The target was a DUF732 domain-containing protein from Nocardiaceae.

Target sequence: MTTVPPPAPLPPAPPAAGGIDSRSPDRIVADSGERGQRYLAALRVAGIPPTGMDAAEVLYAQGTCEALARGDARSSVLAEFDSVGTAYAQFLPMPADRIAEIYVSTAERTYC

Starting nanobody, numbered sequentially along the chain: EVQLVESGGGLVQAGGSLRLSCVASGIISRLPYMAWYRQPPGNERDWVATIALRVTNYADSVKGRFTVSRDNAKNTLYLQMNSLEPEDTATYYCWDGFFQIWGQGTLVTVSS

Backbone model:
């Protein structure tokens, strides 16, 4: 794959400089508190690098916990992470299904 | 290479509706973290809405009027804009958080 995209995420200029709403990505991370910080740290320990997508990752945990709480099958929750797993597997030395499992199990342990 | 192309902008009367589309090309699976931003004339780019997997968030100014959604089969992110106001006049941009890529924008003009 000689045309592998740049490592994600690239550090471009912040989205919407100067006009960012209070629920911007940075606000989402801040509002998650200690629970969010433990979740993010646990992701790094499990092998998911700090890629500048903290807001997305906190939102992933929120969605996982909500789905499990309403009784969705865990296999259905894992399937939601197929796109995340596939995208990261291009850059990390681990399979996409392992990446999906890390996101779900870490949320179960630290965020839910 | 991933590209985002917005469409659906135009001139609409206050109280009207528009549906914006953002087609992602160069990717096989859906992008897990995307957003809509807008830049009103003479102003900074403002965050409008985010979708992270199934979790959606909206700026206060658009809550209840705008809905973000996606069609995985078409690799398309949508912004349904209802009850449009002249203050919604802006160039609307699609953004991808994984590759941190912006679309070129689509202009929405809301006449009074």
């Amino acid at each position: 794959m000689t045309t592998v995209p740049p490592p994600a995420p690239l550090p471009p200029a912040p989205p919407a400089a100067g006009g960012i709403d209070s629920r911007s990505p940075d606000r989402i991370v801040a509002d998650s508190g200690e629970r969010g910080q433990r979740y993010l740290a646990a992701l790094r320990v499990a092998g998911i690098p700090p890629t500048g997508m903290d807001a997305a990752e906190v939102l992933y945990a929120q969605g996982t916990c909500e789905a499990l709480a309403r009784g969705d099958a865990r296999s259905s929750v894992l399937a939601e992470f197929d796109s995340v797993g596939t995208a990261y597997a291009q850059f990390l030395p681990m399979p996409a299904d392992r990446i999906a499992e890390i996101y779900v199990s870490t949320a179960e342990r630290t965020y839910c | 290479e991933v590209q985002l192309v917005e469409s659906g902008g135009g001139l609409v009367q206050a109280g009207g509706s528009l549906r914006l589309s953002c087609v992602a090309s160069g990717i096989i699976s859906r992008l897990p973290y995307m957003a809509w931003y807008r830049q009103p004339p003479g102003n900074e780019r403002d965050w409008v809405a985010t979708i992270a997997l199934r979790v959606t968030n909206y700026a206060d100014s658009v809550k209840g009027r705008f809905t973000v959604s996606r069609d995985n089969a078409k690799n398309t992110l949508y912004l349904q804009m209802n009850s449009l106001e002249p203050e919604d006049t802006a160039t609307y941009y699609c953004w991808d958080g994984f590759f941190q890529i912006w679309g070129q924008g689509t202009l929405v003009t809301v006449s009074s």

Every structure described here, and every gain, loss or lack of change in binding, was a computational estimate rather than a measurement.

The first variant changed the nanobody's Tyr33 to Lys. This CDR1 tyrosine had rested against Met53 and Ala56 of the target. The variant was predicted to bind worse than the starting design, and no reliable bound structure emerged for it. Methionine and alanine offer a nonpolar surface, so a flexible, charged lysine was probably a poor replacement for an aromatic ring. The starting design remained the parent sequence, the one on which substitutions were made and against which they were judged.

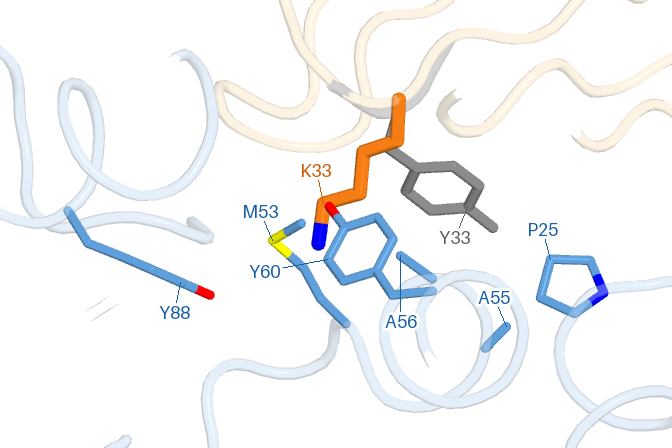
Tyr33 to Lys, laid onto the parent's pose near target Met53, Ala56 and Tyr60, with the old side chain in gray, the new one in orange and target residues in blue. These views use one predicted model apiece and draw its polar contacts as dashes; the text follows the consensus of the predictions, so the two can differ.

In CDR2, Tyr58 was changed to Leu. The tyrosine had made no consistent contact with the target. Predicted affinity was higher, and this variant became the parent sequence. Leu58 had no steady partner either, but nearby the backbone of nanobody Asp60 gained a hydrogen bond to the backbone of target Asp21. The benefit may therefore have been indirect, with the smaller side chain letting this stretch of the nanobody settle differently against the target.

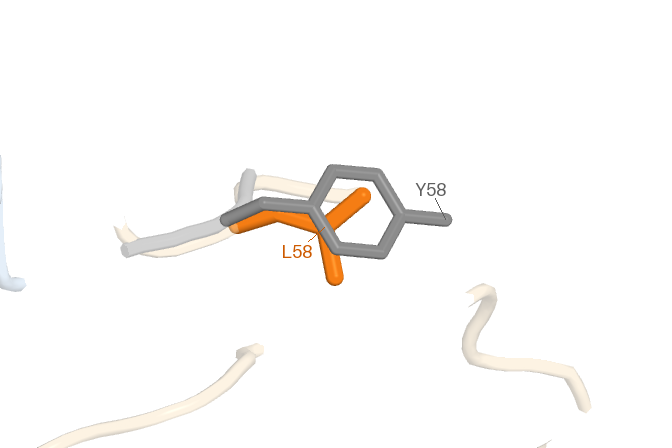
Tyr58 to Leu, with no target residue close enough to be drawn.

The next substitution was Tyr33 to Trp, at a position that touched target Ala56 in the new parent. The variant was predicted to bind far more weakly and was dropped. It could not be placed on the target with confidence. Tryptophan preserves aromatic character, but its double ring is larger and lacks the hydroxyl. Together with the lysine result, this suggested that the site depended on the particular size and shape of tyrosine.

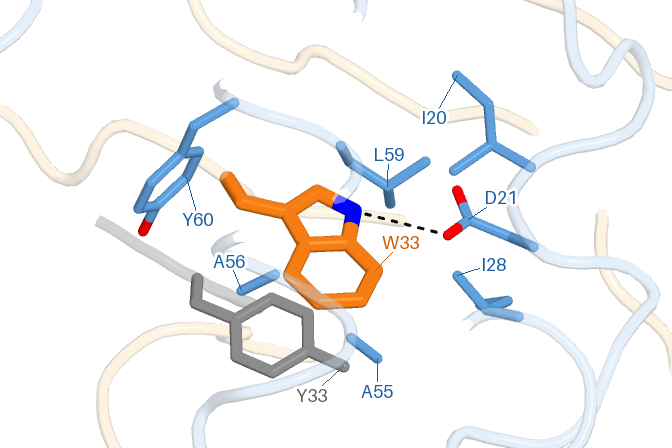
Tyr33 to Trp, shown with target residues including Ala55, Ala56, Leu59 and Tyr60.

Arg54, in CDR2, lay against target Glu80 and formed a salt bridge with it. Changing Arg54 to His gave a lower predicted affinity, and the arginine was retained. The variant's binding mode was uncertain. Histidine is shorter and mostly uncharged at neutral pH, so it probably could not reproduce the pairing with the glutamate.

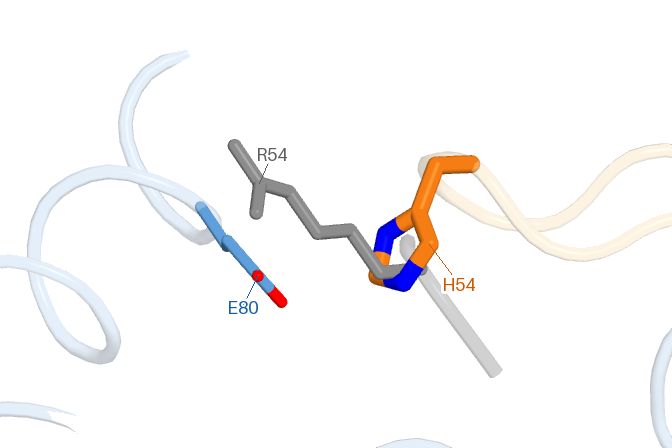
Arg54 to His, beside target Glu80.

Another variant changed Arg54 to Lys, again replacing the partner of target Glu80. It was predicted to bind worse than the parent sequence and was not kept. Here too there was no dependable model of the complex. Since lysine is also positive, charge alone did not appear to be enough. Arginine reaches farther and ends in a flat guanidinium group that can donate several hydrogen bonds, a combination that neither lysine nor histidine supplies.

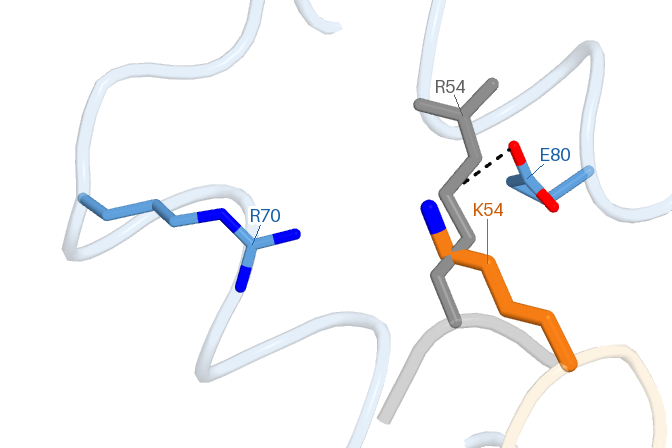
Arg54 to Lys, shown with target Arg70 and Glu80.

The neighboring CDR2 residue, Leu53, sat in a hydrophobic patch formed by the target's Tyr60, Phe81 and Val84. With Leu53 changed to Phe, the nanobody was predicted to bind more weakly, so leucine stayed. No convincing pose was found. An aromatic ring might seem a natural partner for tyrosine and phenylalanine, but it is larger and flatter than a branched leucine and may not have fitted between them.

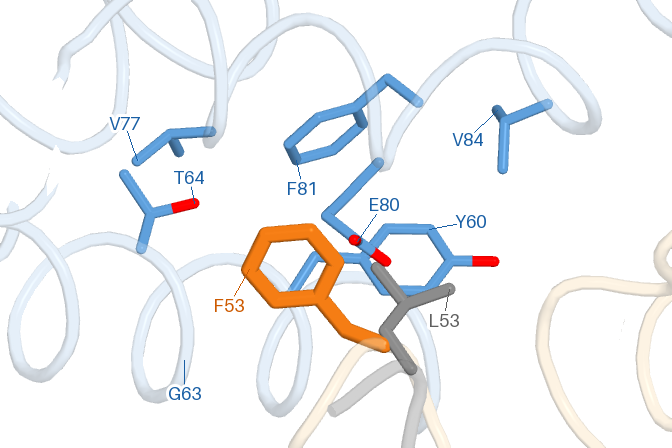
Leu53 to Phe, among target residues including Tyr60, Phe81 and Val84.

Leu53 to Trp was tried at the same patch of target Tyr60, Phe81 and Val84. Predicted affinity was much lower, and the parent sequence was unchanged. The position of this variant on the target was also unresolved. The penalty had grown from phenylalanine to tryptophan, consistent with a pocket that suited a hydrophobic side chain but had little room beyond leucine.

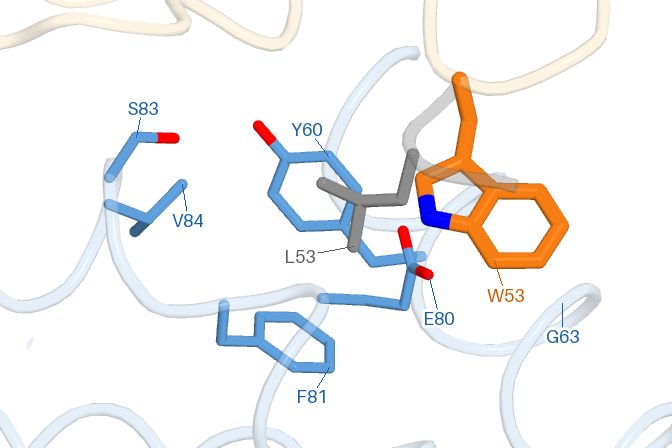
Leu53 to Trp, shown with target residues including Tyr60, Glu80, Phe81 and Val84.

Farther along CDR2, Asn57 was changed to Val. The asparagine had only grazed the target's Arg23, Ile28 and Leu59. This variant was predicted to bind far more tightly and became the parent sequence, carrying Leu58 with it. Val57 packed against target Ile28 and Leu59, and the nanobody shifted so that its Tyr33 met target Met53 and its Val55 met target Leu59. Nanobody Asp60 lost its contact with target Asp21, including the backbone hydrogen bond. The likely explanation was that a polar amide had been a poor match for these aliphatic target residues, and that compact hydrophobic packing more than repaid the lost bond.

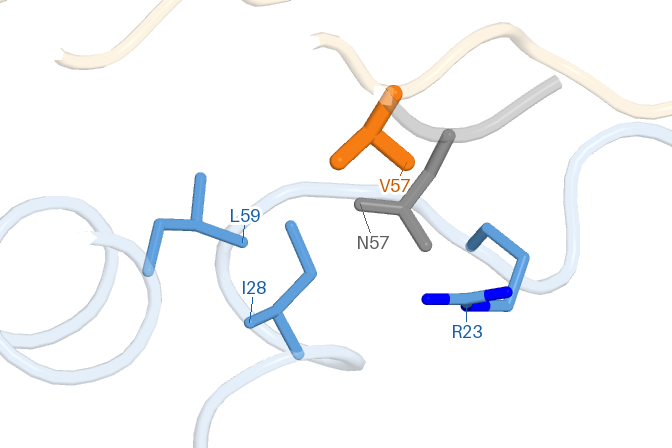
Asn57 to Val, beside target Arg23, Ile28 and Leu59.

In CDR1, Ser29 had made only glancing contact with target Thr86. Changing Ser29 to Leu left predicted affinity about the same, and the substitution was not adopted. The leucine did pack against Thr86, and the pose moved. An added contact thus brought no clear benefit, perhaps because a partly polar threonine offered little nonpolar surface to bury.

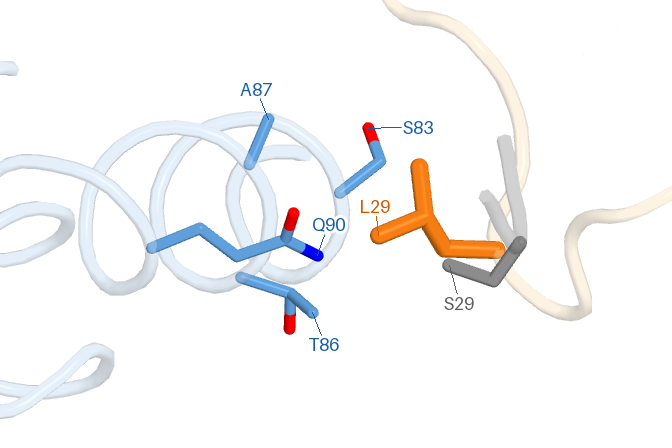
Ser29 to Leu, near target Ser83, Thr86, Ala87 and Gln90.

The CDR3 substitution Phe99 to Tyr added a hydroxyl to a ring that had touched Val4, near the start of the target chain. The variant was predicted to bind about as well as the parent sequence, which was retained. In a shifted pose, Tyr99 only brushed target Gln90, and nanobody Arg30 no longer packed against target Ser83. Neither that contact nor the one with Val4 seemed to have been essential.

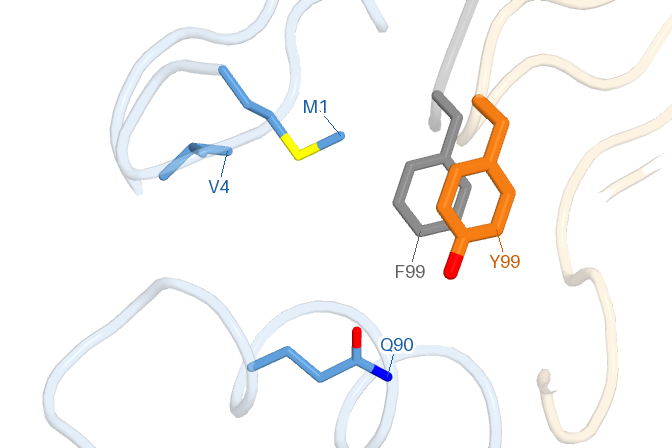
Phe99 to Tyr, shown with target Met1, Val4 and Gln90.

Val57, which lay against target Ile28 and Leu59, was then changed to Ser. The variant was predicted to bind much worse, and valine was kept. No trustworthy arrangement of the complex was obtained. Serine is small and polar and would cover little of either aliphatic side chain. Both asparagine and serine had now fared far worse than valine, supporting the inference that this position needed nonpolar packing.

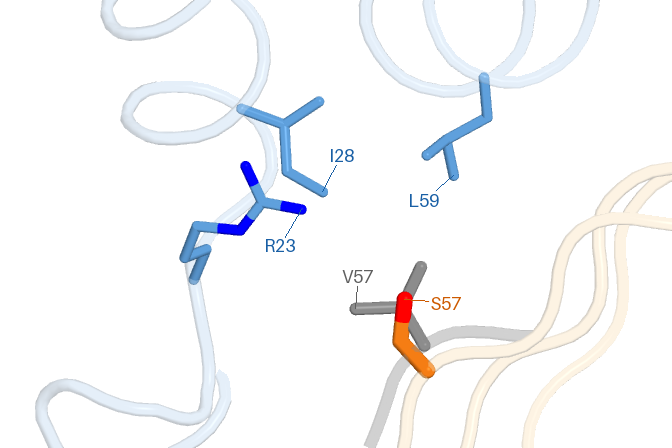
Val57 to Ser, beside target Arg23, Ile28 and Leu59.

Phe98, in CDR3, was surrounded by the target's Met1, Met53, Ala87, Tyr88 and Phe91. For Phe98 to Tyr, predicted affinity was essentially unchanged, and the parent sequence stood. The tyrosine kept the contacts with Met53, Ala87 and Tyr88, though not those with Met1 and Phe91. The shared aromatic ring apparently did the important work, while the hydroxyl was tolerated without adding anything.

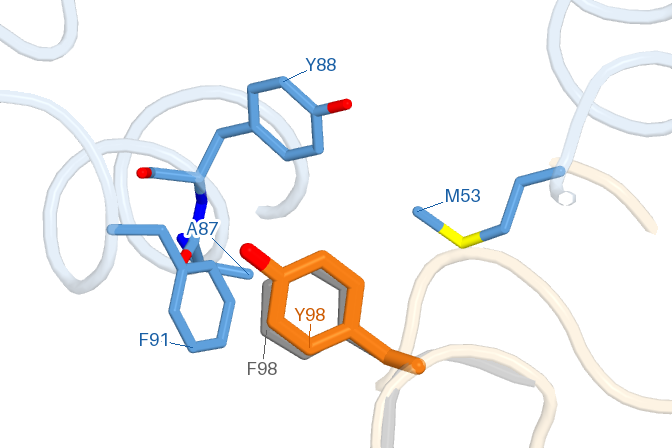
Phe98 to Tyr, with the parent laid onto the variant's pose, near target Met53, Ala87, Tyr88 and Phe91.

Phe98 to Pro placed a different kind of ring at the site that had contacted target Met1, Met53, Ala87, Tyr88 and Phe91. This variant was predicted to bind far more weakly and was set aside. The pose shifted, and Pro98 touched only target Val84. Proline's small ring folds back onto its own backbone and could not be expected to fill the space that phenylalanine or tyrosine occupied. It may also have distorted CDR3, and this substitution could not separate the two effects.

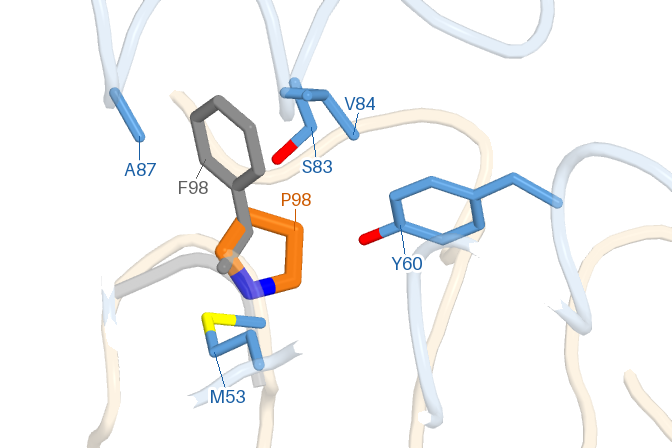
Phe98 to Pro, with the parent laid onto the variant's pose, near target Met53, Tyr60, Ser83, Val84 and Ala87.

Next, Phe99 to Gly removed the side chain that had touched target Val4. The nanobody was predicted to bind neither better nor worse to any clear degree, and Phe99 was left in place. Gly99 made no lasting contact, and the packing of nanobody Arg30 against target Ser83 was again lost. With both tyrosine and glycine tolerated, position 99 appeared to contribute little, in contrast to the phenylalanine just before it.

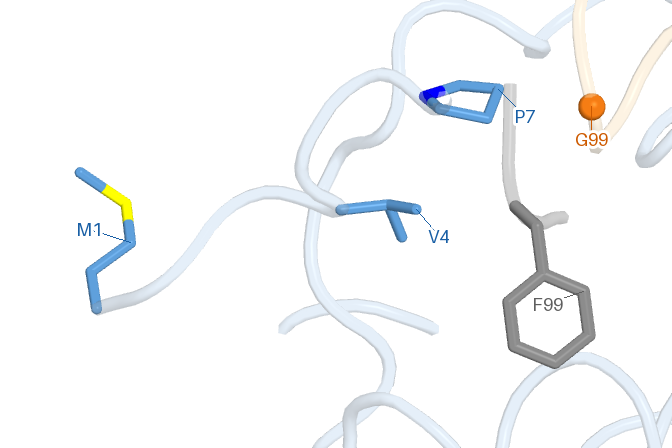
Phe99 to Gly, shown with target Met1, Val4 and Pro7.

Tyr33, which in this parent contacted target Met53 and Ala56, was changed to Gly. Predicted affinity was far lower, so tyrosine stayed. The modelling did not settle on a credible complex. Deleting the side chain probably left a gap over the target's nonpolar surface and may have loosened CDR1. Charged, larger and smaller replacements had all scored below tyrosine, which pointed to a close fit at this position.

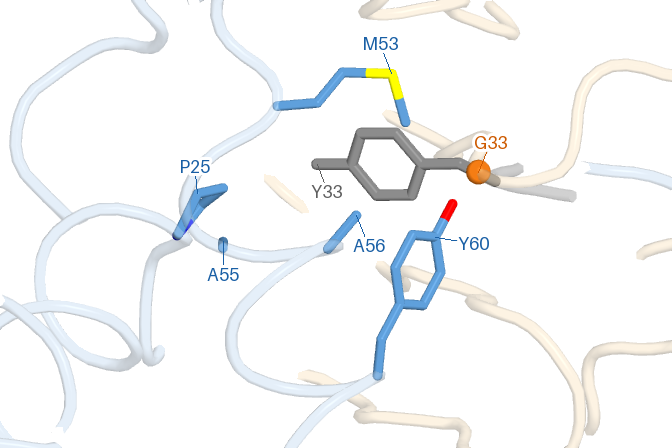
Tyr33 to Gly, near target residues including Met53, Ala56 and Tyr60.

The adjacent CDR1 residue, Pro32, lay on the target helix carrying Ser83, Val84 and Ala87. With Pro32 changed to Ile, the variant was predicted to bind more tightly, and it became the parent sequence. Ile32 kept those contacts, reached target Met53 as well, and made a hydrogen bond from its backbone to target Tyr60. Elsewhere, nanobody Arg30 gained packing against target Thr86 and Ala87, and framework Trp47 against target Asp21. Isoleucine offers more nonpolar surface than proline and restores a backbone NH, and either feature could have contributed.

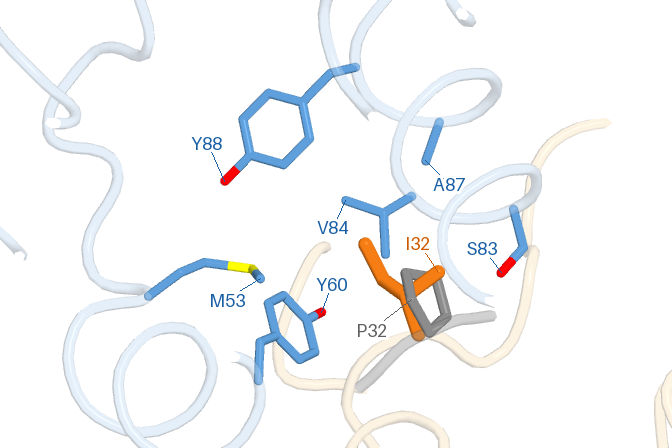
Pro32 to Ile, among target residues including Met53, Tyr60, Ser83, Val84 and Ala87.

In CDR3, Gly97 was changed to Asn. The glycine had been in marginal contact with target Met53. The variant was predicted to bind much more weakly and was not carried forward. Its pose could not be established with confidence. A polar side chain may have crowded the methionine, or the loop may have needed glycine's backbone freedom to position Phe98. The contacts did not distinguish between these explanations.

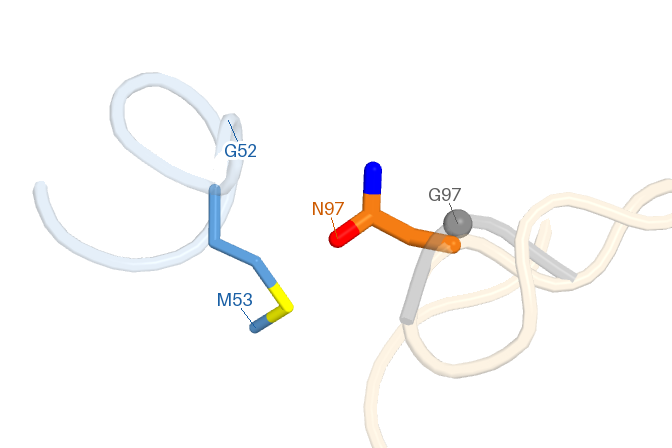
Gly97 to Asn, laid onto the parent's pose, beside target Gly52 and Met53.

The best design overall combined Tyr58 to Leu, Asn57 to Val and Pro32 to Ile. It was predicted to bind far better than the starting nanobody, and its interface was modelled with confidence.

Final sequence: EVQLVESGGGLVQAGGSLRLSCVASGIISRLIYMAWYRQPPGNERDWVATIALRVTVLADSVKGRFTVSRDNAKNTLYLQMNSLEPEDTATYYCWDGFFQIWGQGTLVTVSS

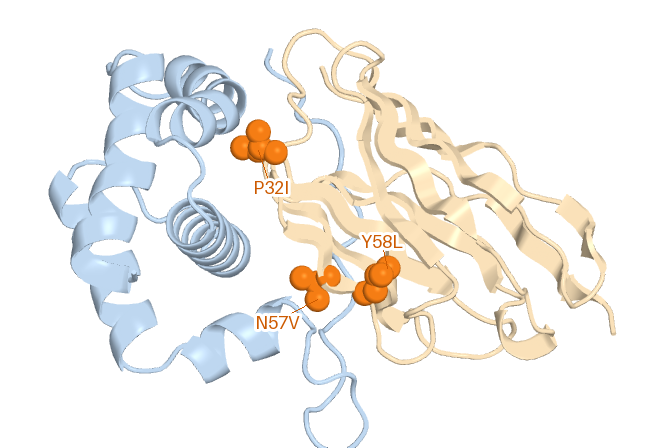
The whole final complex, with the target in pale blue, the nanobody in pale orange and the side chains that differ from the start as orange spheres.

Taken together, the predictions favored closely fitted nonpolar side chains on the target's helical surface. In the nanobody, that meant a compact valine at 57 against target Ile28 and Leu59, leucine at 53 against target Tyr60, Phe81 and Val84, and isoleucine at 32 between target Met53 and the helix bearing Val84. Tyrosine was preferred at 33, over target Met53 and Ala56, while either phenylalanine or tyrosine served at 98, against target Met53, Ala87 and Tyr88. The favored charged residue was arginine at 54, which in the final model formed salt bridges with target Asp72 and Glu80 despite the nearby positive charge of target Arg70. Leucine at 58 seemed to help indirectly, and positions 29 and 99 were indifferent to the substitutions tried.

The predictions disfavored aromatic bulk at nanobody position 53, polar residues at 57, lysine or histidine at 54, proline at 98, asparagine in place of Gly97, and every replacement tried for Tyr33. Added size or an extra contact was not enough on its own, and the clearest predicted gain came from giving a nonpolar patch of the target a small nonpolar partner.